# Designing a nanobody against CheW

The target is the chemotaxis protein CheW from Pseudomonadota: MPLDTATRTPQANTSLPPDAVEGDGGQVFVTLTLADQLCGIPVLGVRDVLAEQTITRIPLAPPEIAGSLNLRGRIVTAIDLRRRLRLPPAPAGARRMSVVAEQAGELYALLVDQVAEVMRLDPAQFERNPPTLASAWAEYSQGIYRLETRLLVVLDTARLLAIGAAA

The starting nanobody, numbered sequentially along its chain, is: EVQLVESGGGLVQPGGSLRLSCAASGSSFIALYMAWYRQAPGKGRELVAGIFRGGVTNYADSVKGRFTISRDNAKNTLYLQMNSLRPEDTAVYYCAFLARLPGSPPWKEYWGQGTLVTVSS

Predicted starting complex, target first:
């Protein structure tokens, strides 16, 4: 269930609607990967998820700005999250996806390696960054979820988009 | 209000094919994500395939290469083409949309009532 946790709903699909009982307002994430790290971005600010797009370079832009792309007639700034997080560059020729996020009325395309799914996670299971989280990740992580086989790092979208603010 | 209705389920032999559809009715909406889930007897509900508004898809490993998800944004209809069906694909299949109504708050999830797929010789 993309909008529910991986937790099973009560059985008995005989007389009850499958979604009649929602517990609390769990938080919903678009999940994605960056250098094999599973990450989540809260869906609240997400407006779209795109396959590889043609990106037009912007001269003199900071290295984290990959350029711009056209989303249904609207120009959207593309941000290279591998560069923003100081990760190794993507392999040559790698096709990357975008998560389109809105902040302060502007759209930004966050370039990621792959988008996986939409996932609802229980806020009670949210944890602060572990001390072992590498400092590059810790700067942009709001915390983690421990999934059955992996850690999911919740990215701070606002901080990712604040390019140049720290200068 | 958005109501989702699945169709296309039924009994099929191993190796066969089915095409599921999920039609939406009610108010106009924008769907960020549409997905198929399934639930076999005695098991939890699991993701089968999903598709974002921009066309990005994801598949469970168990169905990759055999199932194809698609959506028609003009009709707000979701499809699942299921080929090379196996007995372990037997389940109730549910469609789910993560969608927003005009003038509405954040994305909300909507679920169909399910359609039974039985793969048996």
């Amino acid at each position: 269930m993309p909008l529910d946790t991986a937790t099973r709903t009560p059985q008995a699909n005989t007389s009850l609607p499958p979604d009649a009982v929602e517990g609390d307002g769990g938080q919903v994430f678009v999940t994605l990967t960056l250098a094999d790290q599973l990450c989540g971005i809260p869906v609240l600010g997400v407006r779209d998820v795109l396959a590889e797009q043609t990106i037009t370079r912007i001269p003199l832009a900071p290295p984290e700005i990959a350029g711009s792309l056209n989303l249904r007639g609207r120009i959207v700034t593309a941000i290279d999250l591998r560069r923003r997080l100081r990760l190794p560059p993507a392999p040559a020729g790698a096709r990357r996806m975008s998560v389109v996020a809105e902040q302060a009325g502007e759209l930004y395309a966050l370039l990621v390696d792959q988008v996986a799914e939409v996932m609802r996670l229980d806020p009670a299971q949210f944890e602060r960054n572990p001390p072992t989280l590498a400092s590059a990740w810790a700067e942009y992580s709001q915390g983690i979820y421990r999934l059955e086989t992996r850690l999911l790092v919740v990215l701070d979208t606002a901080r990712l988009l604040a390019i140049g603010a720290a200068a | 209000e958005v109501q989702l209705v699945e169709s296309g389920g039924g009994l099929v032999q191993p190796g066969g094919s089915l095409r599921l559809s999920c039609a939406a009715s009610g108010s106009s909406f924008i769907a960020l994500y549409m997905a198929w889930y399934r639930q076999a007897p005695g098991k939890g509900r699991e993701l089968v395939a999903g598709i974002f508004r921009g066309g990005v898809t994801n598949y469970a490993d168990s169905v990759k290469g055999r199932f194809t998800i698609s959506r028609d944004n003009a009709k707000n209809t979701l499809y699942l083409q299921m080929n090379s069906l196996r007995p372990e694909d037997t389940a109730v299949y549910y469609c789910a949309f993560l969608a927003r109504l005009p003038g509405s708050p954040p994305w909300k999830e909507y679920w169909g009532q399910g359609t039974l797929v039985t793969v048996s010789s």

Every structure and outcome here is a computational prediction, and none comes from an assay.

1. The first candidate makes the change Leu98Thr in CDR3, where leucine only grazes target Val43 and Val118. With this change, binding is expected to decrease relative to the parent, which remains the starting design. The binder shifts, Thr98 settles against target Val118, and binder Tyr33 and Phe52 reach target Glu117. These added contacts do not explain the loss.

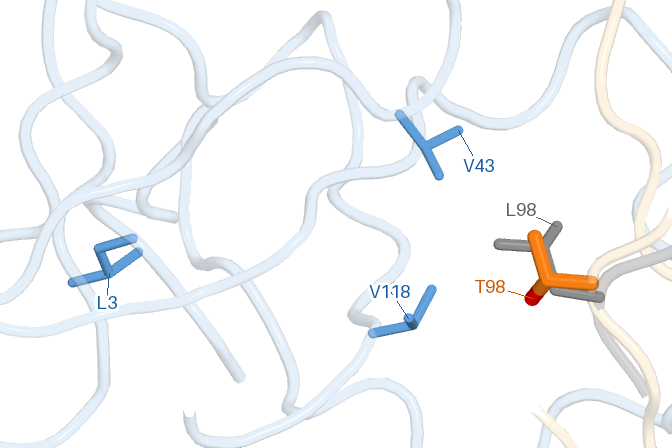
Leu98Thr, with the old side chain in gray, the new one in orange, and target Leu3, Val43 and Val118 in blue. Dashes in these pictures mark polar contacts in a single prediction; the description keeps to bonds found in a majority of the models.

2. Next come Gly55Thr, Leu98Pro and Glu109Arg. In the parent, Gly55 of CDR2 brushes target Val49, Leu98 lies near target Val43 and Val118, and Glu109 of CDR3 forms a salt bridge with target Arg120. The predicted effect on binding is strongly unfavorable, and the parent stays. No reliable pose emerges. Proline may distort the base of CDR3, and arginine may repel target Arg120, but the effects cannot be separated.

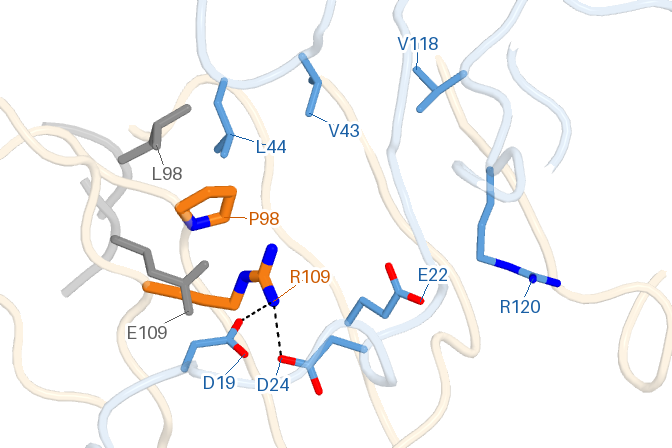
Glu109Arg and Leu98Pro, with target residues including Glu22, Val43, Val118 and Arg120.

3. This candidate combines Arg53Lys, Val56Trp and Phe97His. In CDR2, Arg53 rests on target Asp48, near the like charge of target Arg72, while Val56 lies against target Val49, Leu50, Ala51 and Met97. Phe97 of CDR3 makes no lasting target contact. I read the prediction as a large loss for binding, so the parent is kept. The binder cannot be placed with confidence. Tryptophan could be too bulky here, or histidine could disturb the nanobody's own packing.

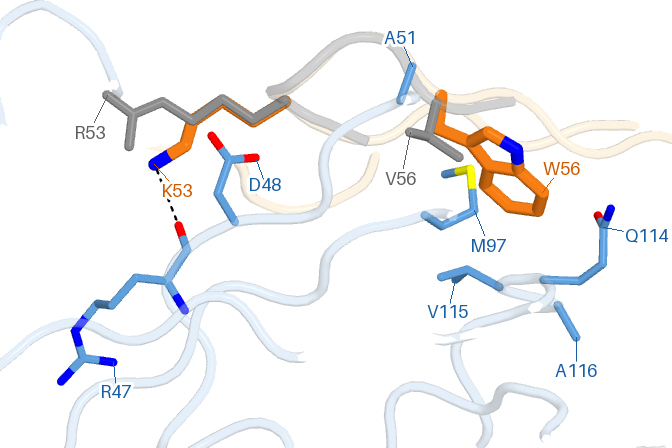
Val56Trp and Arg53Lys, with target residues including Arg47, Asp48, Ala51 and Met97.

4. Phe52Gln replaces a CDR2 ring that sits on target Val30, Val49, Val115 and Val118. Under this change, predicted affinity goes down sharply, and the candidate is dropped. There is no dependable pose to inspect, but the loss belongs to this position alone. The valines form a hydrophobic patch on the target's strands, which a flexible, polar glutamine presumably covers poorly.

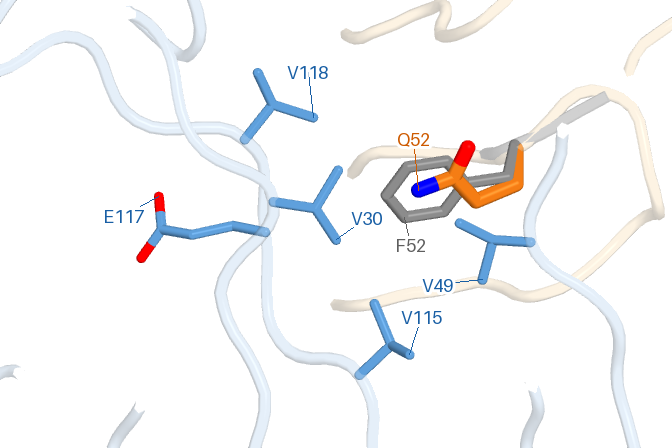
Phe52Gln laid onto the parent's pose, beside target Val30, Val49, Val115, Glu117 and Val118.

5. Leu32Phe, Gly55Arg and Leu98Val come together. Leu32 of CDR1 leans on target Val46 and Asp48, while binder Gly55 skims target Val49 and binder Leu98 skims target Val43 and Val118. For this variant, modelled binding deteriorates greatly, leaving the parent in place. The complex is too uncertain to read. Crowding by the larger side chains at 32 or 55 is plausible, though neither is tested alone.

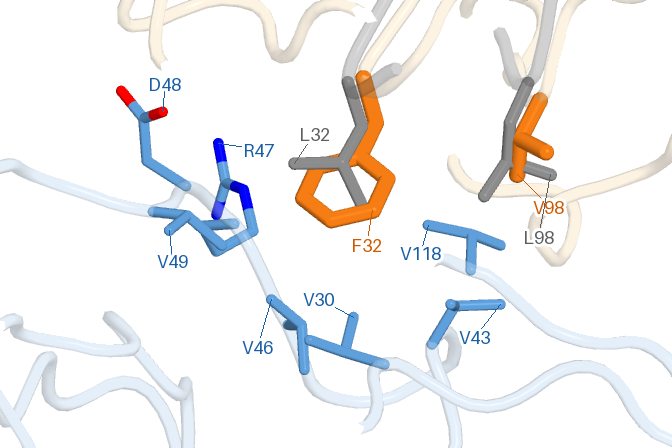
Leu32Phe and Leu98Val, with target residues including Val43, Val46, Asp48 and Val118.

6. Here the changes are Phe52Leu, Gly54Ser and Leu98Phe. The parent's Phe52 covers the valine patch, its Leu98 sits at the edge, and its Gly54 makes a backbone hydrogen bond to target Asp48. Binding is expected to fall far below that of the parent, which is retained. Again no trustworthy pose is available. Leucine keeps position 52 hydrophobic but may offer too little surface, although the other changes could also be responsible.

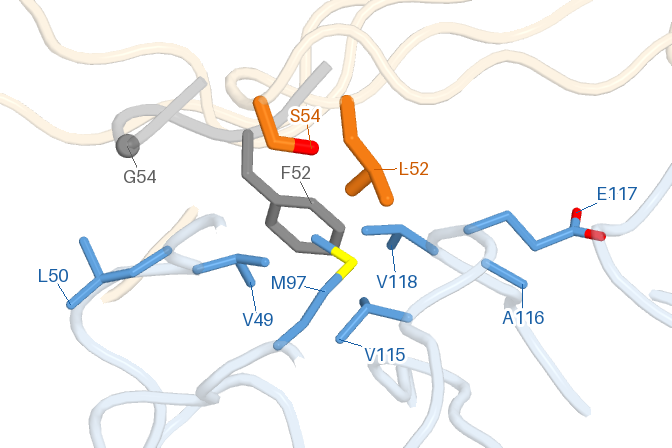
Phe52Leu and Gly54Ser, with target residues including Val49, Leu50, Val115 and Val118.

7. The same positions now take Phe52Trp, Gly54Ser and Leu98Thr, replacing the ring on the valine patch, the glycine bonded to target Asp48 and the leucine near target Val43 and Val118. The computed effect on binding is favorable, and this candidate becomes the parent. In a shifted pose, Trp52 keeps the valine contacts, extends to target Glu117 and hydrogen-bonds to the backbone of target Ala116. Ser54 bonds to the backbone of target Val49 and touches target Leu50. The broader ring and the serine may both help, but neither is isolated. Thr98 makes only glancing contact and was unfavorable alone, so it may simply be carried along.

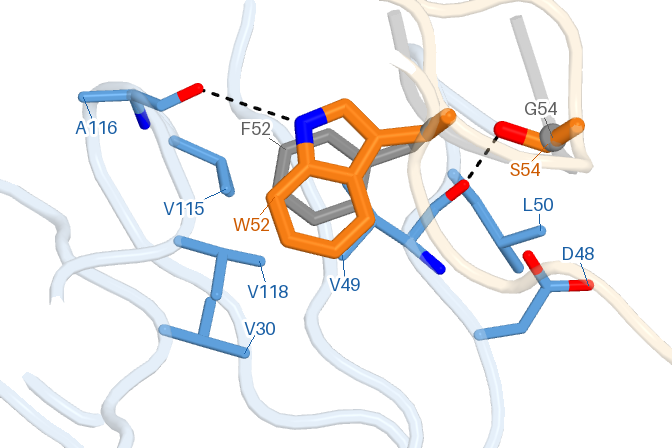
Phe52Trp and Gly54Ser, with target Val30, Asp48, Val49, Leu50, Val115, Ala116 and Val118.

8. Tyr33Trp alters a CDR1 residue that lies across target Glu117 and Val118. The way I see it, this is a predicted gain for binding, and it is carried forward. Trp33 touches the same residues, while binder Trp52 loses its hydrogen bond to target Ala116, suggesting that bond is dispensable. The larger indole may cover this strand more fully, though no new contact accounts for the gain.

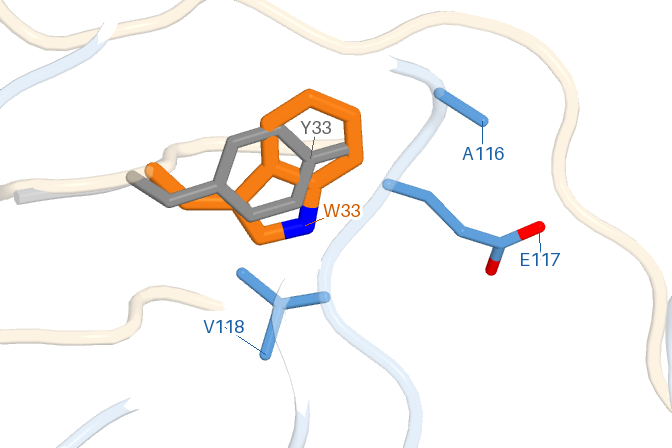
Tyr33Trp beside target Ala116, Glu117 and Val118.

9. This candidate carries Met34Gln in CDR1, with Pro105Glu and Pro106Gln in CDR3. None of the old residues holds a steady target contact in the parent. Under these changes, predicted affinity goes up, and all three pass into the new parent. Glu105 forms a salt bridge with target Arg47, despite the nearby negative charge of target Glu102. The pose adjusts, and binder framework Tyr37 gains a hydrogen bond to target Glu117. The salt bridge is an attractive explanation, but Gln34 and Gln106, which stay clear of lasting contact, could act through loop shape.

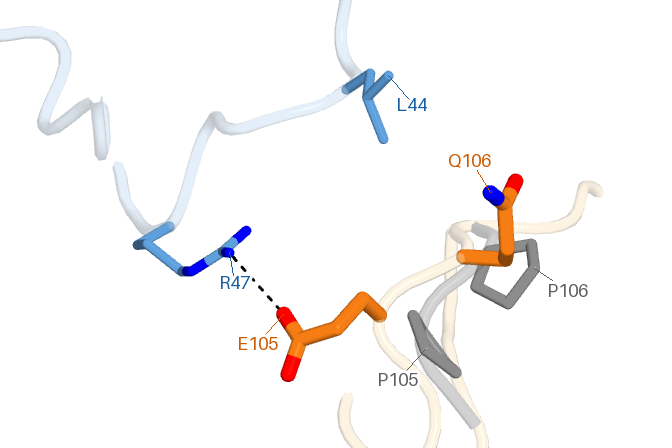
Pro105Glu and Pro106Gln, with target Leu44 and Arg47.

10. Trp33Ser, Glu105Trp and Trp107Met follow. In the parent, Trp33 covers target Glu117 and Val118, Glu105 pairs with target Arg47, and Trp107 of CDR3 rests on target Val43 while hydrogen-bonding to the backbone of target Val46. For this variant, binding is predicted to deteriorate, so the parent stands. The binder moves, Ser33 hardly reaches target Val118, and Trp105 only brushes target Leu44 and Arg47. Met107 still meets target Val43 but lacks the hydrogen bond. Lost packing and lost polar contacts could each contribute.

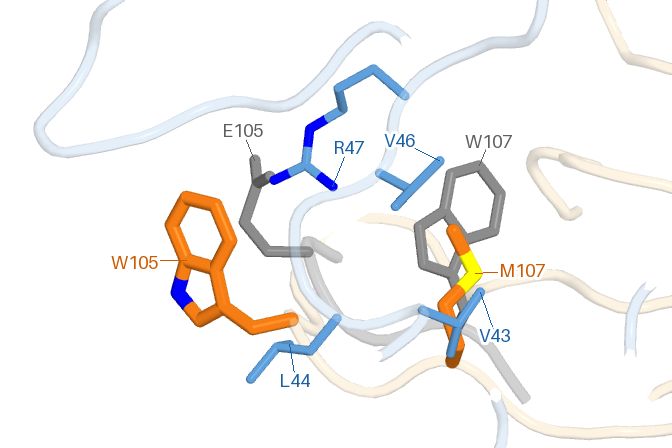
Trp107Met and Glu105Trp, with target Val43, Leu44, Val46 and Arg47.

11. Glu109Ser replaces the CDR3 glutamate that lies against target Arg120 and forms a salt bridge with it. Binding is expected to stay about level with the parent, which keeps Glu109. The pose shifts, leaving Ser109 in faint contact with target Glu22 and Gly23. The bridge seems to add little, perhaps because water competes well for these charges. Its loss alone is therefore unlikely to explain candidate 2.

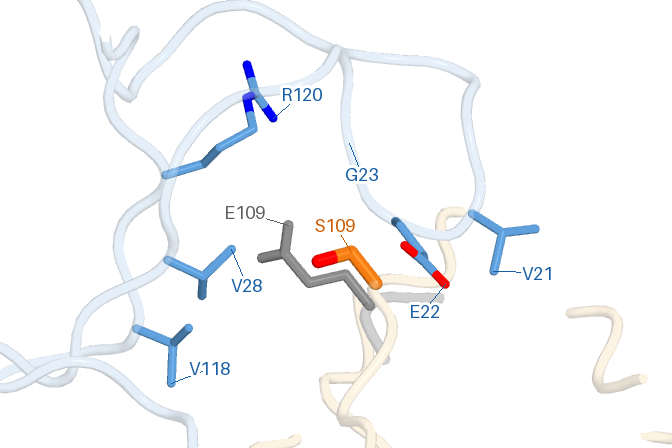
Glu109Ser, with target residues including Glu22, Gly23 and Arg120.

12. Trp52Val changes the residue spanning target Val30, Val49, Val115, Glu117 and Val118. The predicted effect on binding is strongly unfavorable, and Trp52 stays. Val52 reaches only target Val49. As the binder repositions, its Arg53 gains a salt bridge with target Asp48, but its Tyr37, Arg53 and Ser54 lose hydrogen bonds to target Val118, Arg47 and Asp48, respectively. Hydrophobicity alone appears insufficient: a large ring probably both covers the patch and holds the neighbors in register.

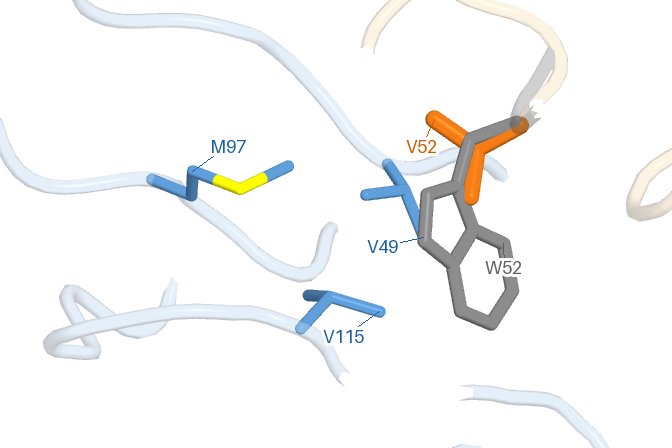
Trp52Val, with the parent laid onto the new pose, beside target Val49, Met97 and Val115.

13. This candidate joins Trp52Phe, Glu105Phe and Trp107Ile. The old residues engage the target's valine patch, its Arg47, and its Val43 and Val46, respectively. I take the result as a predicted loss for binding, and the parent is unchanged. In the altered pose, Phe52 keeps most of the patch but misses target Val30, and Phe105 cannot make the salt bridge. Ile107 contacts target Val43 and Leu44 without the backbone hydrogen bond. Binder Arg100 gains a bond to the backbone of target Leu44, while binder Tyr37 loses its bond to target Glu117. Candidate 10 also gave up the polar contacts at 105 and 107, which suggests, without proving, that they matter.

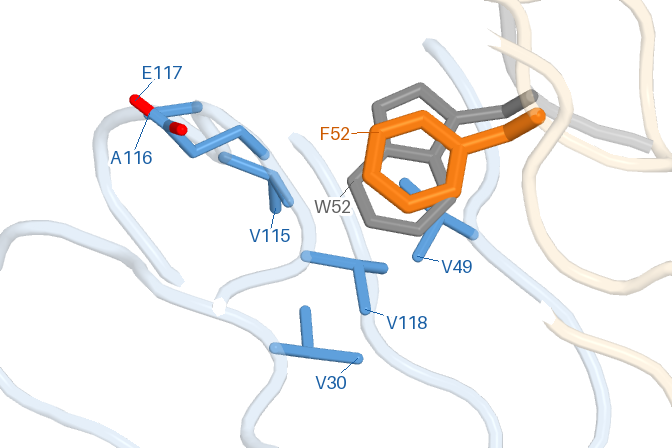
Trp52Phe, with target Val30, Val49, Val115, Ala116, Glu117 and Val118.

14. Val56Ala trims a CDR2 side chain that touches target Leu50, Ala51 and Met97. Under this change, computed affinity holds roughly steady, and the parent keeps valine. Ala56 retains only the contact with target Ala51, so the remaining packing seems to contribute little. That tolerance may not extend to bulky residues, given the tryptophan in candidate 3.

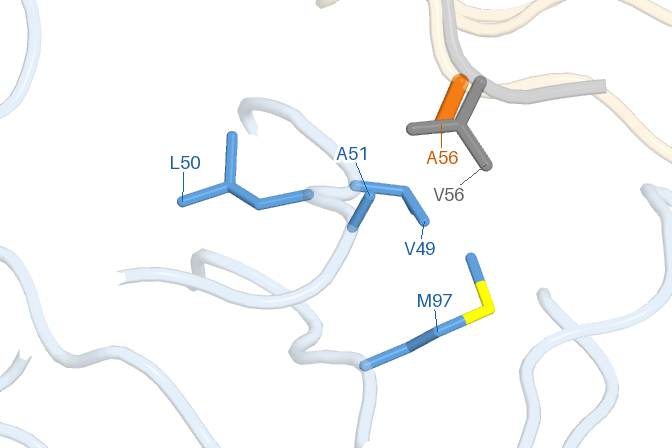
Val56Ala beside target Val49, Leu50, Ala51 and Met97.

15. Thr98Ser removes a methyl group from a CDR3 residue that now rests on target Val118. For this variant, modelled binding persists essentially unchanged, and Thr98 is retained. Ser98 keeps that contact, and a shift brings binder Trp111 against target Leu16. Either the methyl matters little or the new contact offsets its removal.

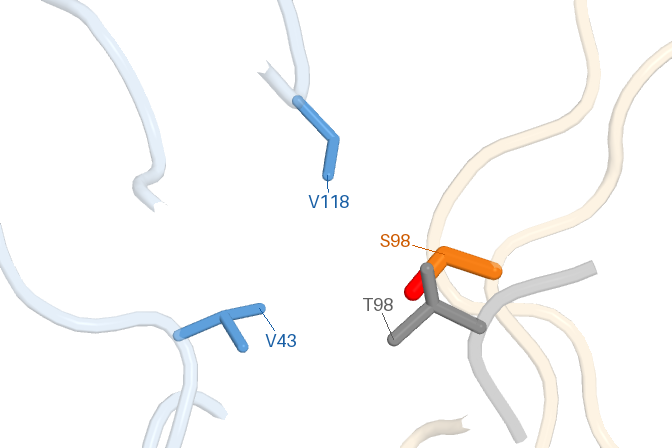
Thr98Ser beside target Val43 and Val118.

The best design is candidate 9, which carries Tyr33Trp, Met34Gln, Phe52Trp, Gly54Ser, Leu98Thr, Pro105Glu and Pro106Gln. Its interface is modelled with confidence, and it is predicted to bind far better than the starting nanobody.

Its sequence is: EVQLVESGGGLVQPGGSLRLSCAASGSSFIALWQAWYRQAPGKGRELVAGIWRSGVTNYADSVKGRFTISRDNAKNTLYLQMNSLRPEDTAVYYCAFTARLPGSEQWKEYWGQGTLVTVSS

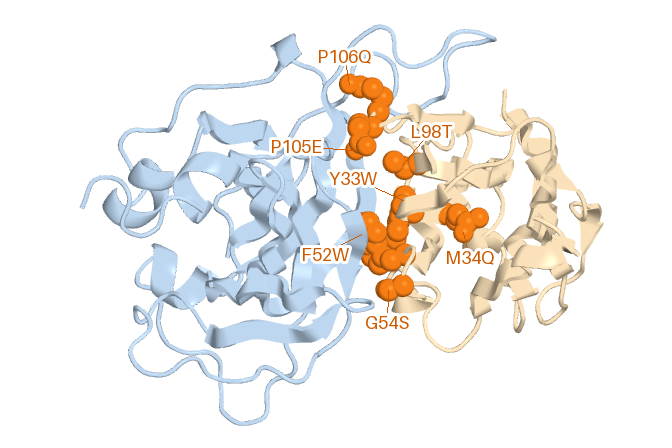
The final complex, with the target in pale blue, the binder in pale orange, and side chains that differ from the start as orange spheres.

The predictions favor, above all, a large aromatic residue at binder position 52, covering target Val30, Val49, Val115 and Val118. The best design uses tryptophan there. Beside it, tryptophan is preferred to tyrosine at binder position 33, over target Glu117 and Val118.

Around this core, the favored design places polar groups against the target's backbone and charges. Binder Ser54 bonds to the backbone of target Val49, binder Trp107 to that of target Val46, and binder Tyr37 to target Glu117 and Val118, while binder Glu105 pairs with target Arg47. None of these is tested alone, so their individual value is less certain. Binder positions 56, 98 and 109 each accept a smaller residue in this design with little predicted effect.

The clearest thing to avoid is a small or polar side chain at binder position 52. On weaker evidence from combined changes, the predictions also discourage adding bulk at binder positions 55 and 56, or replacing binder Glu105 and Trp107 with hydrophobic residues that give up their polar contacts.